Substitutions in a minibinder designed against a Streptomyces HTH luxR-type domain-containing protein

The target was an HTH luxR-type domain-containing protein from Streptomyces.

Target sequence: MTSTVATPITPLTRAQKRVAAHLVCGLTNPEIAGEEHLSGDTVSSHVRVMRQNLHCPPRSSRAVLAHALLSHQQVPPPPPSLLRRAFEPDADDQLLISAIAEHSRPDDIARTARIPVGELRTRTDGLARRAGASNAAHLIGLAHTHGILGGEGSTAAEQPPAQPAGAAR

Starting minibinder sequence: NKELKKLKKILKKLEKILEEFFRIIEEFEKKPESEFSPRETEAYQEALYLVMAVVDMKNQIKREYKRLKKEEKKKKKRR

Computed backbone of the complex, before any changes:
Amino acid sequence: MTSTVATPITPLTRAQKRVAAHLVCGLTNPEIAGEEHLSGDTVSSHVRVMRQNLHCPPRSSRAVLAHALLSHQQVPPPPPSLLRRAFEPDADDQLLISAIAEHSRPDDIARTARIPVGELRTRTDGLARRAGASNAAHLIGLAHTHGILGGEGSTAAEQPPAQPAGAAR
Amino acid sequence: NKELKKLKKILKKLEKILEEFFRIIEEFEKKPESEFSPRETEAYQEALYLVMAVVDMKNQIKREYKRLKKEEKKKKKRR
């Protein structure tokens, strides 16, 4: 295991936290721009700086970024989905959720989740649909909401981010 | 179409609610968080959470509105 213990992050600014709150709810950059009355370029810049502040790779997926945002308690997890009453992933679903949260590249996700890469999109879309998630970032947000991620409850031995005590509600 | 009108009315109400919450958030944001009392910190976080909930509800309703509008277009093209 060669991962480092997480270094202290740079906390987000208020503007960045507002953008991040939408991101973990699954909004796209154009949707965030509309909600916050920002340009698309400004939203893109905020997302880039969030990656830097949280020590995420510059090309990390939005799902990986959402996981980092929530693990460092920079935003609360999203409210439960209005379209789905329950989110009860089985063991294979939980492995896939962990893989999506920790890896940005499809090959890495598929390998970690033990899924053929050609089946990854279908499996991820089905899981998101069952969870009531709009996309992978929202799926990771809901996984935090339901306690599947974010605590010490993750089954993956992959390096989770350091997490301070006490998440805000 | 009656369904589309109902969804549009709901969206308009949700936008109005969001405007009110954004005004509340802007009031909190006039000073640094380091100057917040514990009560103010709690209230600010609650307001942000409520904004997240209303935005999520609005977007789900927008998706339903677009779906129904597409179905109405398909029916008109068949005529």

All structures and effects on binding described here were predicted by computation rather than measured.

1. The E33Q mutant came out behind the starting design in the prediction. Glu33, in the loop between the binder's two helices, had only grazed the target's Arg14, yet with glutamine there the binder could not be placed reliably on the target. Since glutamine keeps the shape of glutamate but lacks its charge, attraction to the arginine may have mattered more than the slight contact suggested.

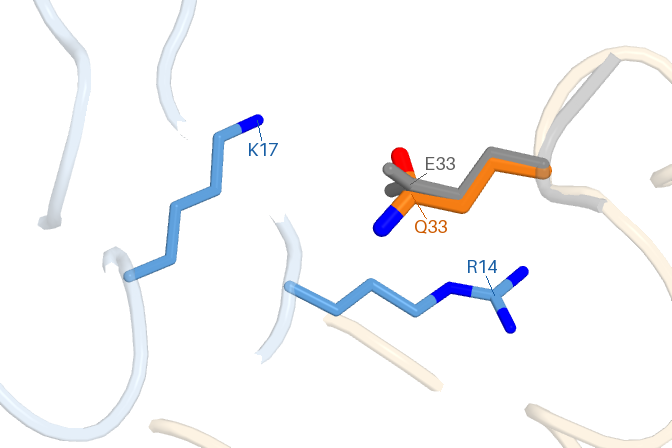
E33Q laid onto the parent's pose near target Arg14 and Lys17, with the old side chain in gray, the new one in orange and target residues in blue. Only one of the repeated predictions is pictured each time, with dashes for its possible hydrogen bonds; the text goes by what most predictions agree on, which may be fewer bonds.

2. R63H was predicted to be tolerated. Arg63, on the binder's second helix, had lain against the target's Ser134 and formed a hydrogen bond with it, whereas the shorter histidine made no lasting contact. That interaction therefore seemed to contribute little. The starting design remained the parent sequence.

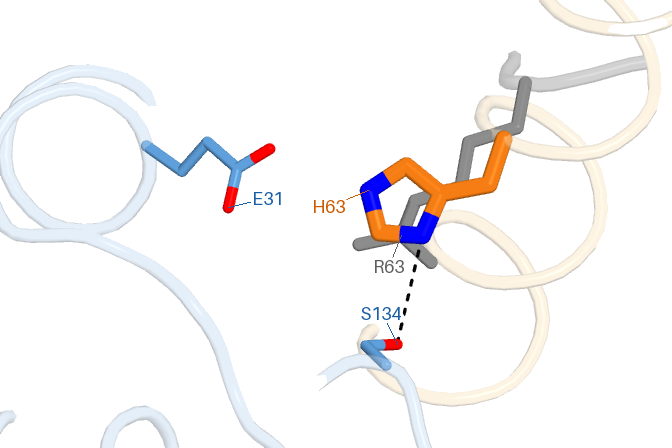
R63H with target Glu31 and Ser134.

3. With F22P, predicted affinity was essentially unchanged. Phe22, on the first helix, had merely brushed the target's Arg18, Glu35 and Glu36, and proline lost even this contact. Proline usually disrupts a helix, so the result is best read as a sign that the ring added little at this stage. The substitution was not kept.

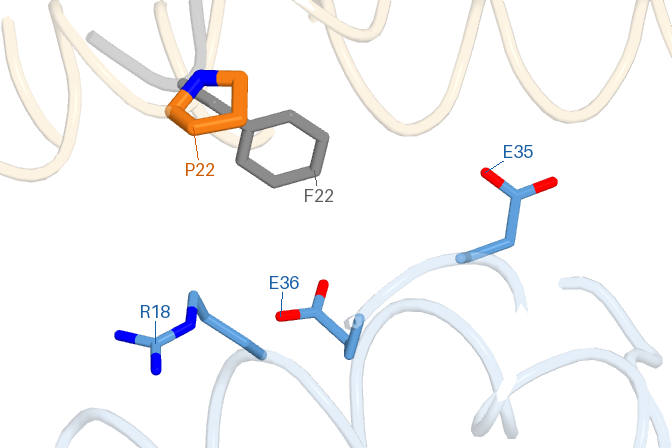
F22P with target Arg18, Glu35 and Glu36.

4. Predicted affinity fell with E29W. Glu29, on the first helix, had formed a salt bridge with the target's Arg18, rested against Arg14 and made a backbone hydrogen bond to it. The mutant had no dependable binding geometry. A bulky, neutral indole cannot form the salt bridge, which probably made it a poor replacement beside these arginines.

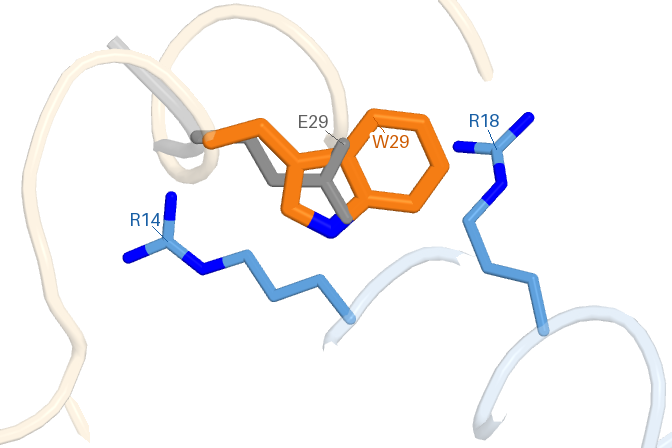
E29W superimposed on the parent's pose, with target Arg14 and Arg18.

5. The E33Y mutant was predicted to bind worse than the parent sequence. The light contact between binder Glu33 and target Arg14 gave way to an uncertain placement of the binder. Tyrosine can lie against arginine, but here it fared like glutamine, consistent with a preference for negative charge at this loop position.

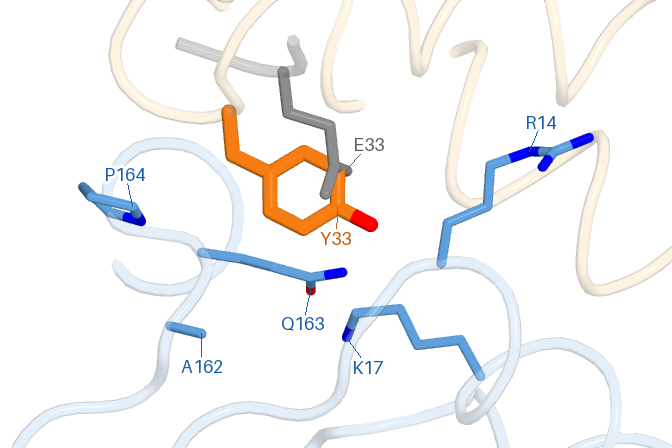
E33Y with target Arg14, Lys17, Ala162, Gln163 and Pro164.

6. Together, A53M and V55L were predicted to be damaging. On the second helix, Ala53 had been at the edge of contact with the target's Pro79, while Val55 had nestled against His22, Leu27 and Glu35. Both replacements were larger and may have crowded the interface, but the mutant's position was too uncertain to show this or to implicate either one.

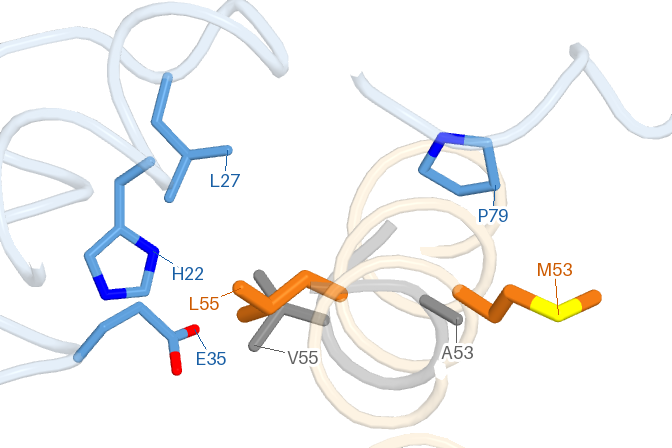
V55L and A53M with target His22, Leu27, Glu35 and Pro79.

7. A mutant combining K30R, P32I, E33M and Q45F came out behind in the prediction. Binder Lys30 and Gln45, on the first and second helices respectively, had made no persistent contact, and the loop residues Pro32 and Glu33 had only skimmed target Arg14. No reliable complex emerged. Loss of the Glu33 charge was again a plausible cause, although the substitutions could not be separated.

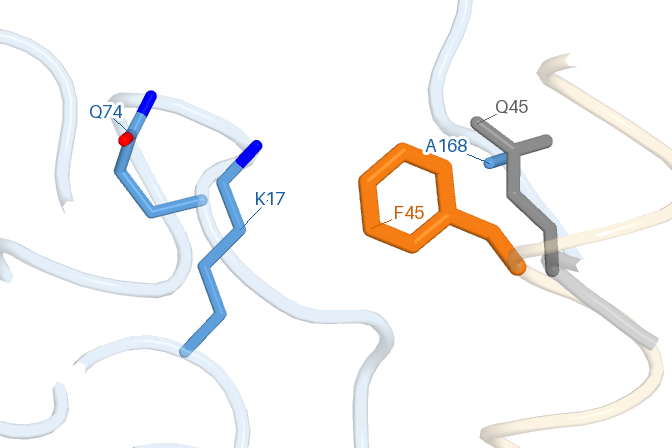
Q45F laid onto the parent's pose, with target Lys17, Gln74 and Ala168.

8. Y49W left predicted affinity about where it had been. Tyr49, on the second helix, had covered the target's Pro76 and Pro79, whereas tryptophan contacted only Pro79. Aromatic faces suit proline rings, and either side chain apparently served this proline-rich loop adequately. Tyrosine was retained.

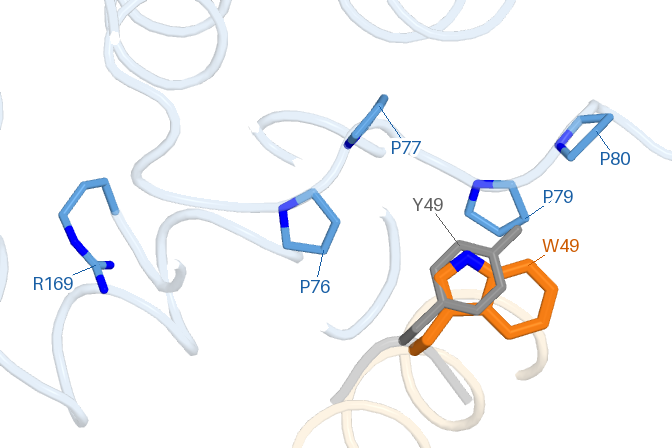
Y49W with target Pro76, Pro77, Pro79, Pro80 and Arg169.

9. Predicted affinity rose sharply with Y44W. Tyr44, on the second helix, had scarcely reached the target's Arg14, but tryptophan lay against Arg14, Lys17 and Arg18. A broad, electron-rich indole suits both the aliphatic stems and the positive ends of such side chains, which probably explained the gain. Binder Leu48 also gained contact with target Arg18 and Ala21, and binder Phe22 with target Glu36. This mutant became the parent sequence.

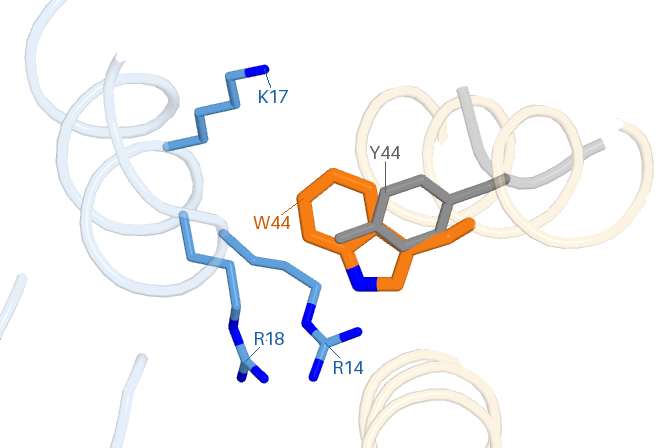
Y44W with target Arg14, Lys17 and Arg18.

10. The Q60L mutant was predicted to bind far worse than the new parent sequence. Gln60, on the second helix, had formed a hydrogen bond with the backbone of the target's Gly132. Leucine leaned on target Leu83 instead and had no polar group to offer. The loss suggested that this position needed a side chain able to form hydrogen bonds, despite the leucines nearby.

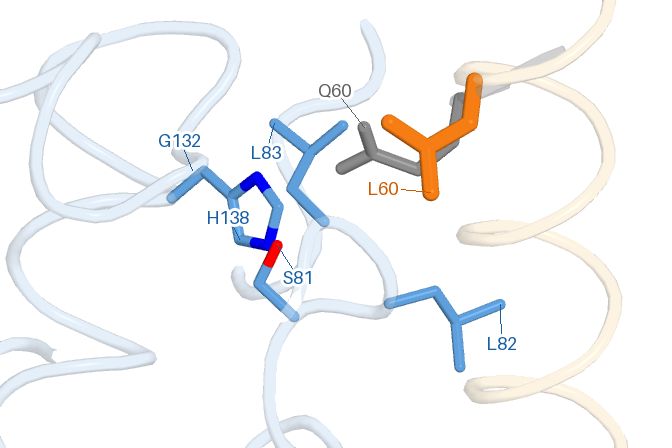
Q60L with target Ser81, Leu82, Leu83, Gly132 and His138.

11. E33H caused a large decrease in predicted affinity. In the parent sequence, binder Glu33 now rested against target Arg14, and with histidine the binder found no well-defined position. Like the amide and the phenol tried earlier, the imidazole lacked a negative charge, strengthening the inference that Arg14 favored an acidic partner here.

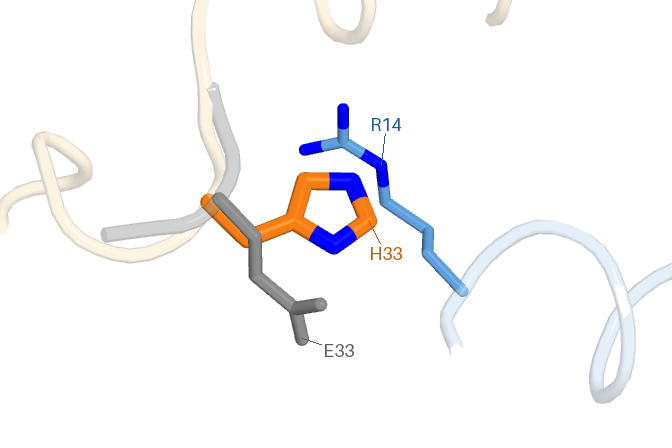
E33H superimposed on the parent's pose, with target Arg14.

12. The combination of K31L, E33T, F36N and M57Y was predicted to be damaging. In the binder's loop, Leu31 lost the backbone hydrogen bond that Lys31 had made to target Arg14, and Thr33 lost the contact that Glu33 had made with it. Asn36, like Phe36, only grazed that arginine. On the second helix, Tyr57 met target Leu82 as methionine had. The weakened hold on Arg14 was the likeliest explanation, though no single substitution could be blamed.

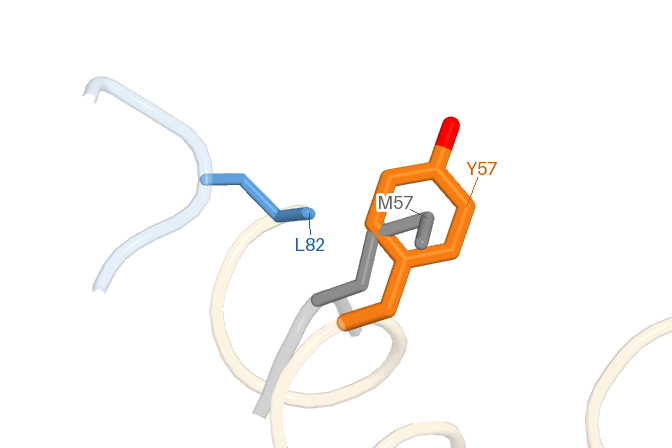
M57Y with target Leu82.

13. Q45W was predicted to be advantageous. Gln45, on the second helix, had made no sustained contact, whereas tryptophan spread across the target's Gln74, Val75 and Pro76. The large ring probably helped by covering a partly nonpolar stretch of loop that glutamine had left unused. Q45W joined Y44W in the parent sequence.

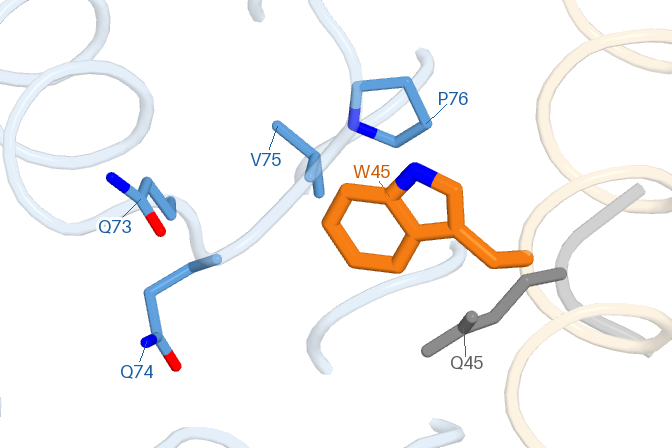
Q45W with target Gln73, Gln74, Val75 and Pro76.

14. Predicted affinity decreased when F22Y and M52Q were introduced together. Tyr22 kept phenylalanine's contact with target Glu36 and added hydrogen bonds to His22, Glu36 and the backbone of Glu35. Gln52, on the second helix, kept methionine's contacts with target Ala21, Cys25 and Pro76 and added hydrogen bonds to the backbones of Ala21 and Pro76. Binder Asp56 also reached target Pro79, and binder Gln60 bonded to the backbone of target Leu83. These added contacts did not explain the decrease, and the pair was dropped.

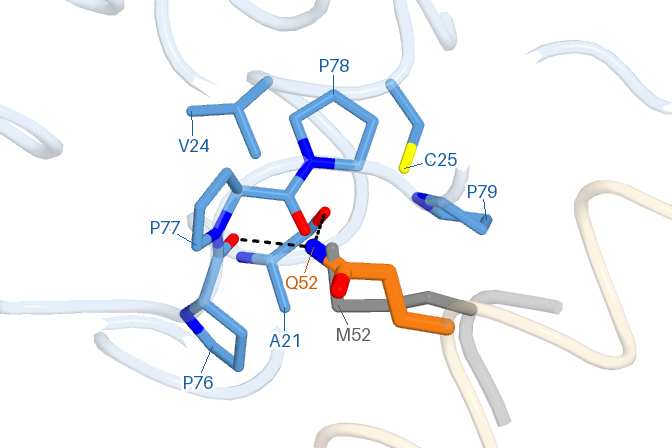
M52Q with target Ala21, Val24, Cys25 and Pro76 to Pro79.

15. The mutant carrying F22T and I25R came out level with the parent sequence in the prediction. Threonine gave up the contact of Phe22 with target Glu36. Arg25, on the first helix, lay against target Arg18 as isoleucine had, but brought like charges together. Contacts gained by binder Val55, Asp56 and Gln60, with target His22, Pro79 and Ser81 respectively, may have offset these drawbacks. Neither substitution was carried forward.

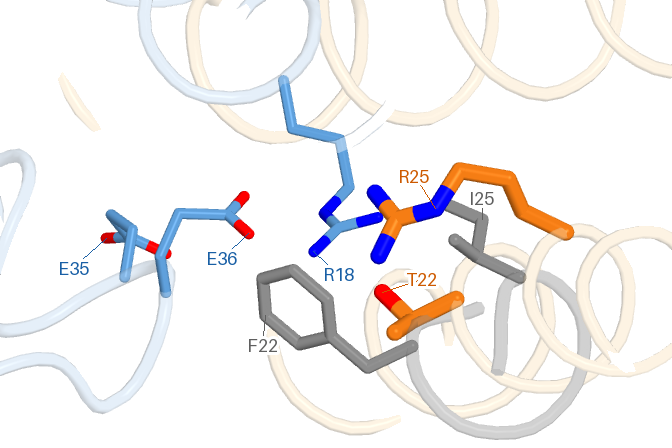
I25R and F22T with target Arg18, Glu35 and Glu36.

16. Pairing I25L with M52Q gave a mutant predicted to bind better. Leu25 preserved the nonpolar contact with target Arg18. Gln52 again sat against target Ala21, Cys25 and Pro76 and bonded to the backbones of Ala21 and Pro76, which methionine had not done. Binder Leu48 gained contact with target Lys17 and Asp56 with Cys25, while Val55 exchanged Leu27 for His22 and Tyr49 lost Pro79. Since M52Q had also been present in mutant 14, the difference might have reflected a cost of Tyr22, a benefit of Leu25, or both. The two substitutions entered the parent sequence.

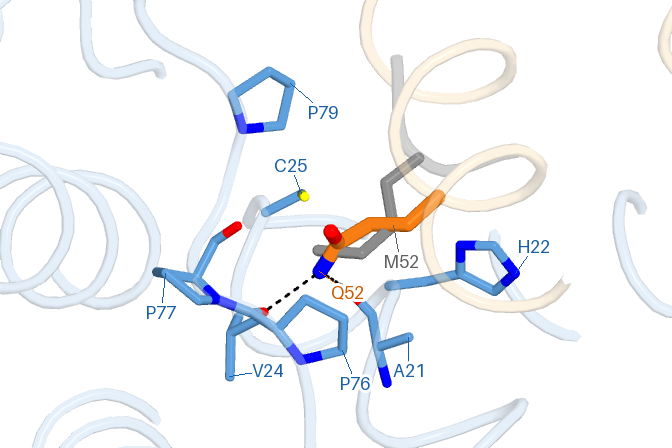
M52Q with target Ala21, His22, Val24, Cys25, Pro76, Pro77 and Pro79.

17. Predicted affinity increased with E26D, F36Q, K58R and Q60E combined. On the first helix, Asp26 formed a salt bridge with target Arg18, which Glu26 had hardly reached. In the loop, Gln36 replaced phenylalanine's nonpolar contact with target Arg14 by a hydrogen bond. Arg58, on the second helix, preserved lysine's salt bridge to target Glu35. Whereas Gln60 had by now engaged only target Leu82, Glu60 lay along Ser81, Leu82 and Leu83, with hydrogen bonds to the serine and to both leucine backbones. Binder Glu33 also gained a salt bridge with Arg14, and Ile61 a contact with Leu82, although Glu29 lost its side-on contact with Arg14 and Lys31 its backbone bond to it. Better polar complementarity was a plausible cause, but none of the substitutions was tested alone. All were kept.

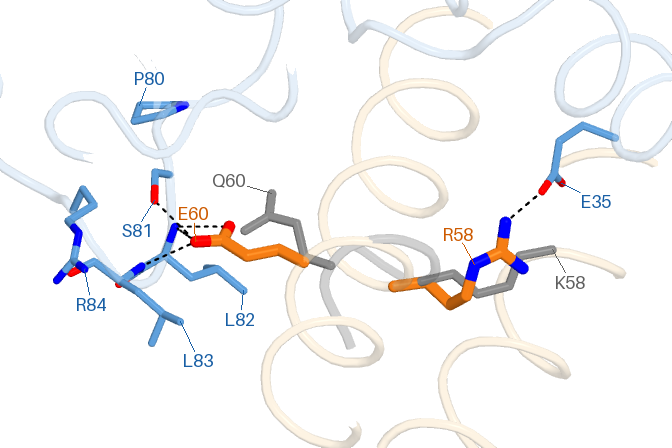
Q60E and K58R with target Glu35 and Pro80 to Arg84.

18. D56M made no appreciable difference to predicted affinity. Asp56, on the second helix, had contacted the target's Cys25 and Pro79 and formed a hydrogen bond with His138. Methionine kept the contacts without the bond, which suggested that the bond was dispensable or its loss compensated. Elsewhere, binder Glu29 and Tyr49 regained target Arg14 and Pro79 respectively, while Trp45 lost Pro164, Leu48 lost Lys17 and Val55 lost His22. Aspartate was retained.

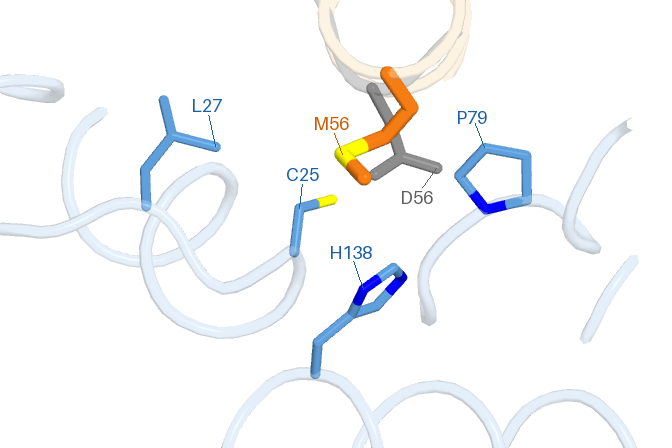
D56M with target Cys25, Leu27, Pro79 and His138.

The best design was mutant 17, which carried I25L, E26D, F36Q, Y44W, Q45W, M52Q, K58R and Q60E. It was predicted to bind far better than the starting design, and its interface was modelled with confidence.

Final minibinder sequence: NKELKKLKKILKKLEKILEEFFRILDEFEKKPESEQSPRETEAWWEALYLVQAVVDMRNEIKREYKRLKKEEKKKKKRR

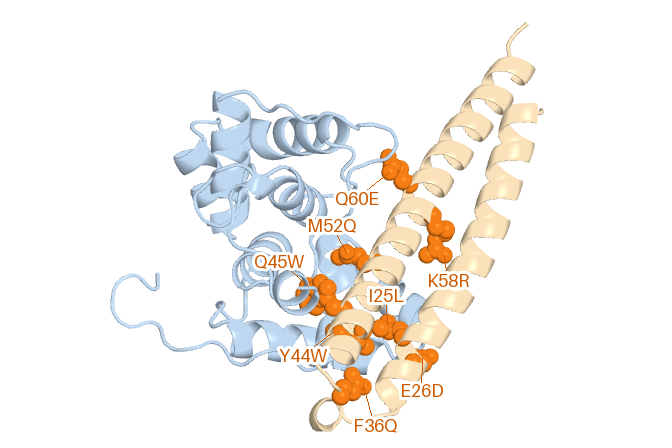
The final complex, with the target in pale blue, the binder in pale orange and the side chains that differ from the starting design as orange spheres.

The predictions favored a binder that met the target's basic patch of Arg14, Lys17 and Arg18 with both aromatic surface and negative charge. Tryptophan at binder position 44 gave the largest gain from a single substitution. Around it, Asp26 and Glu29 paired with Arg18, Glu33 and Gln36 engaged Arg14, and Leu25 and Leu48 supplied nonpolar contact.

Further along the second helix, the predictions favored tryptophan at position 45 over the target's Gln74 to Pro76, and accepted either tyrosine or tryptophan at 49 beside the prolines. Position 60 appeared to need a hydrogen-bonding side chain, with glutamate fitting target Ser81 to Leu83 while binder Met57 and Ile61 covered Leu82. Gln52 bonded to the target backbone at Ala21 and Pro76, and Arg58 paired with target Glu35, but these, like Leu25, Asp26, Gln36 and Glu60, were supported only in combination.

The predictions argued against removing the acid at binder position 29 or 33, placing leucine at 60, and enlarging Ala53 and Val55 together. Positions 56 and 63 tolerated the replacements tried, and position 22 could lose its ring, although the mutant with tyrosine there came out behind despite its additional hydrogen bonds.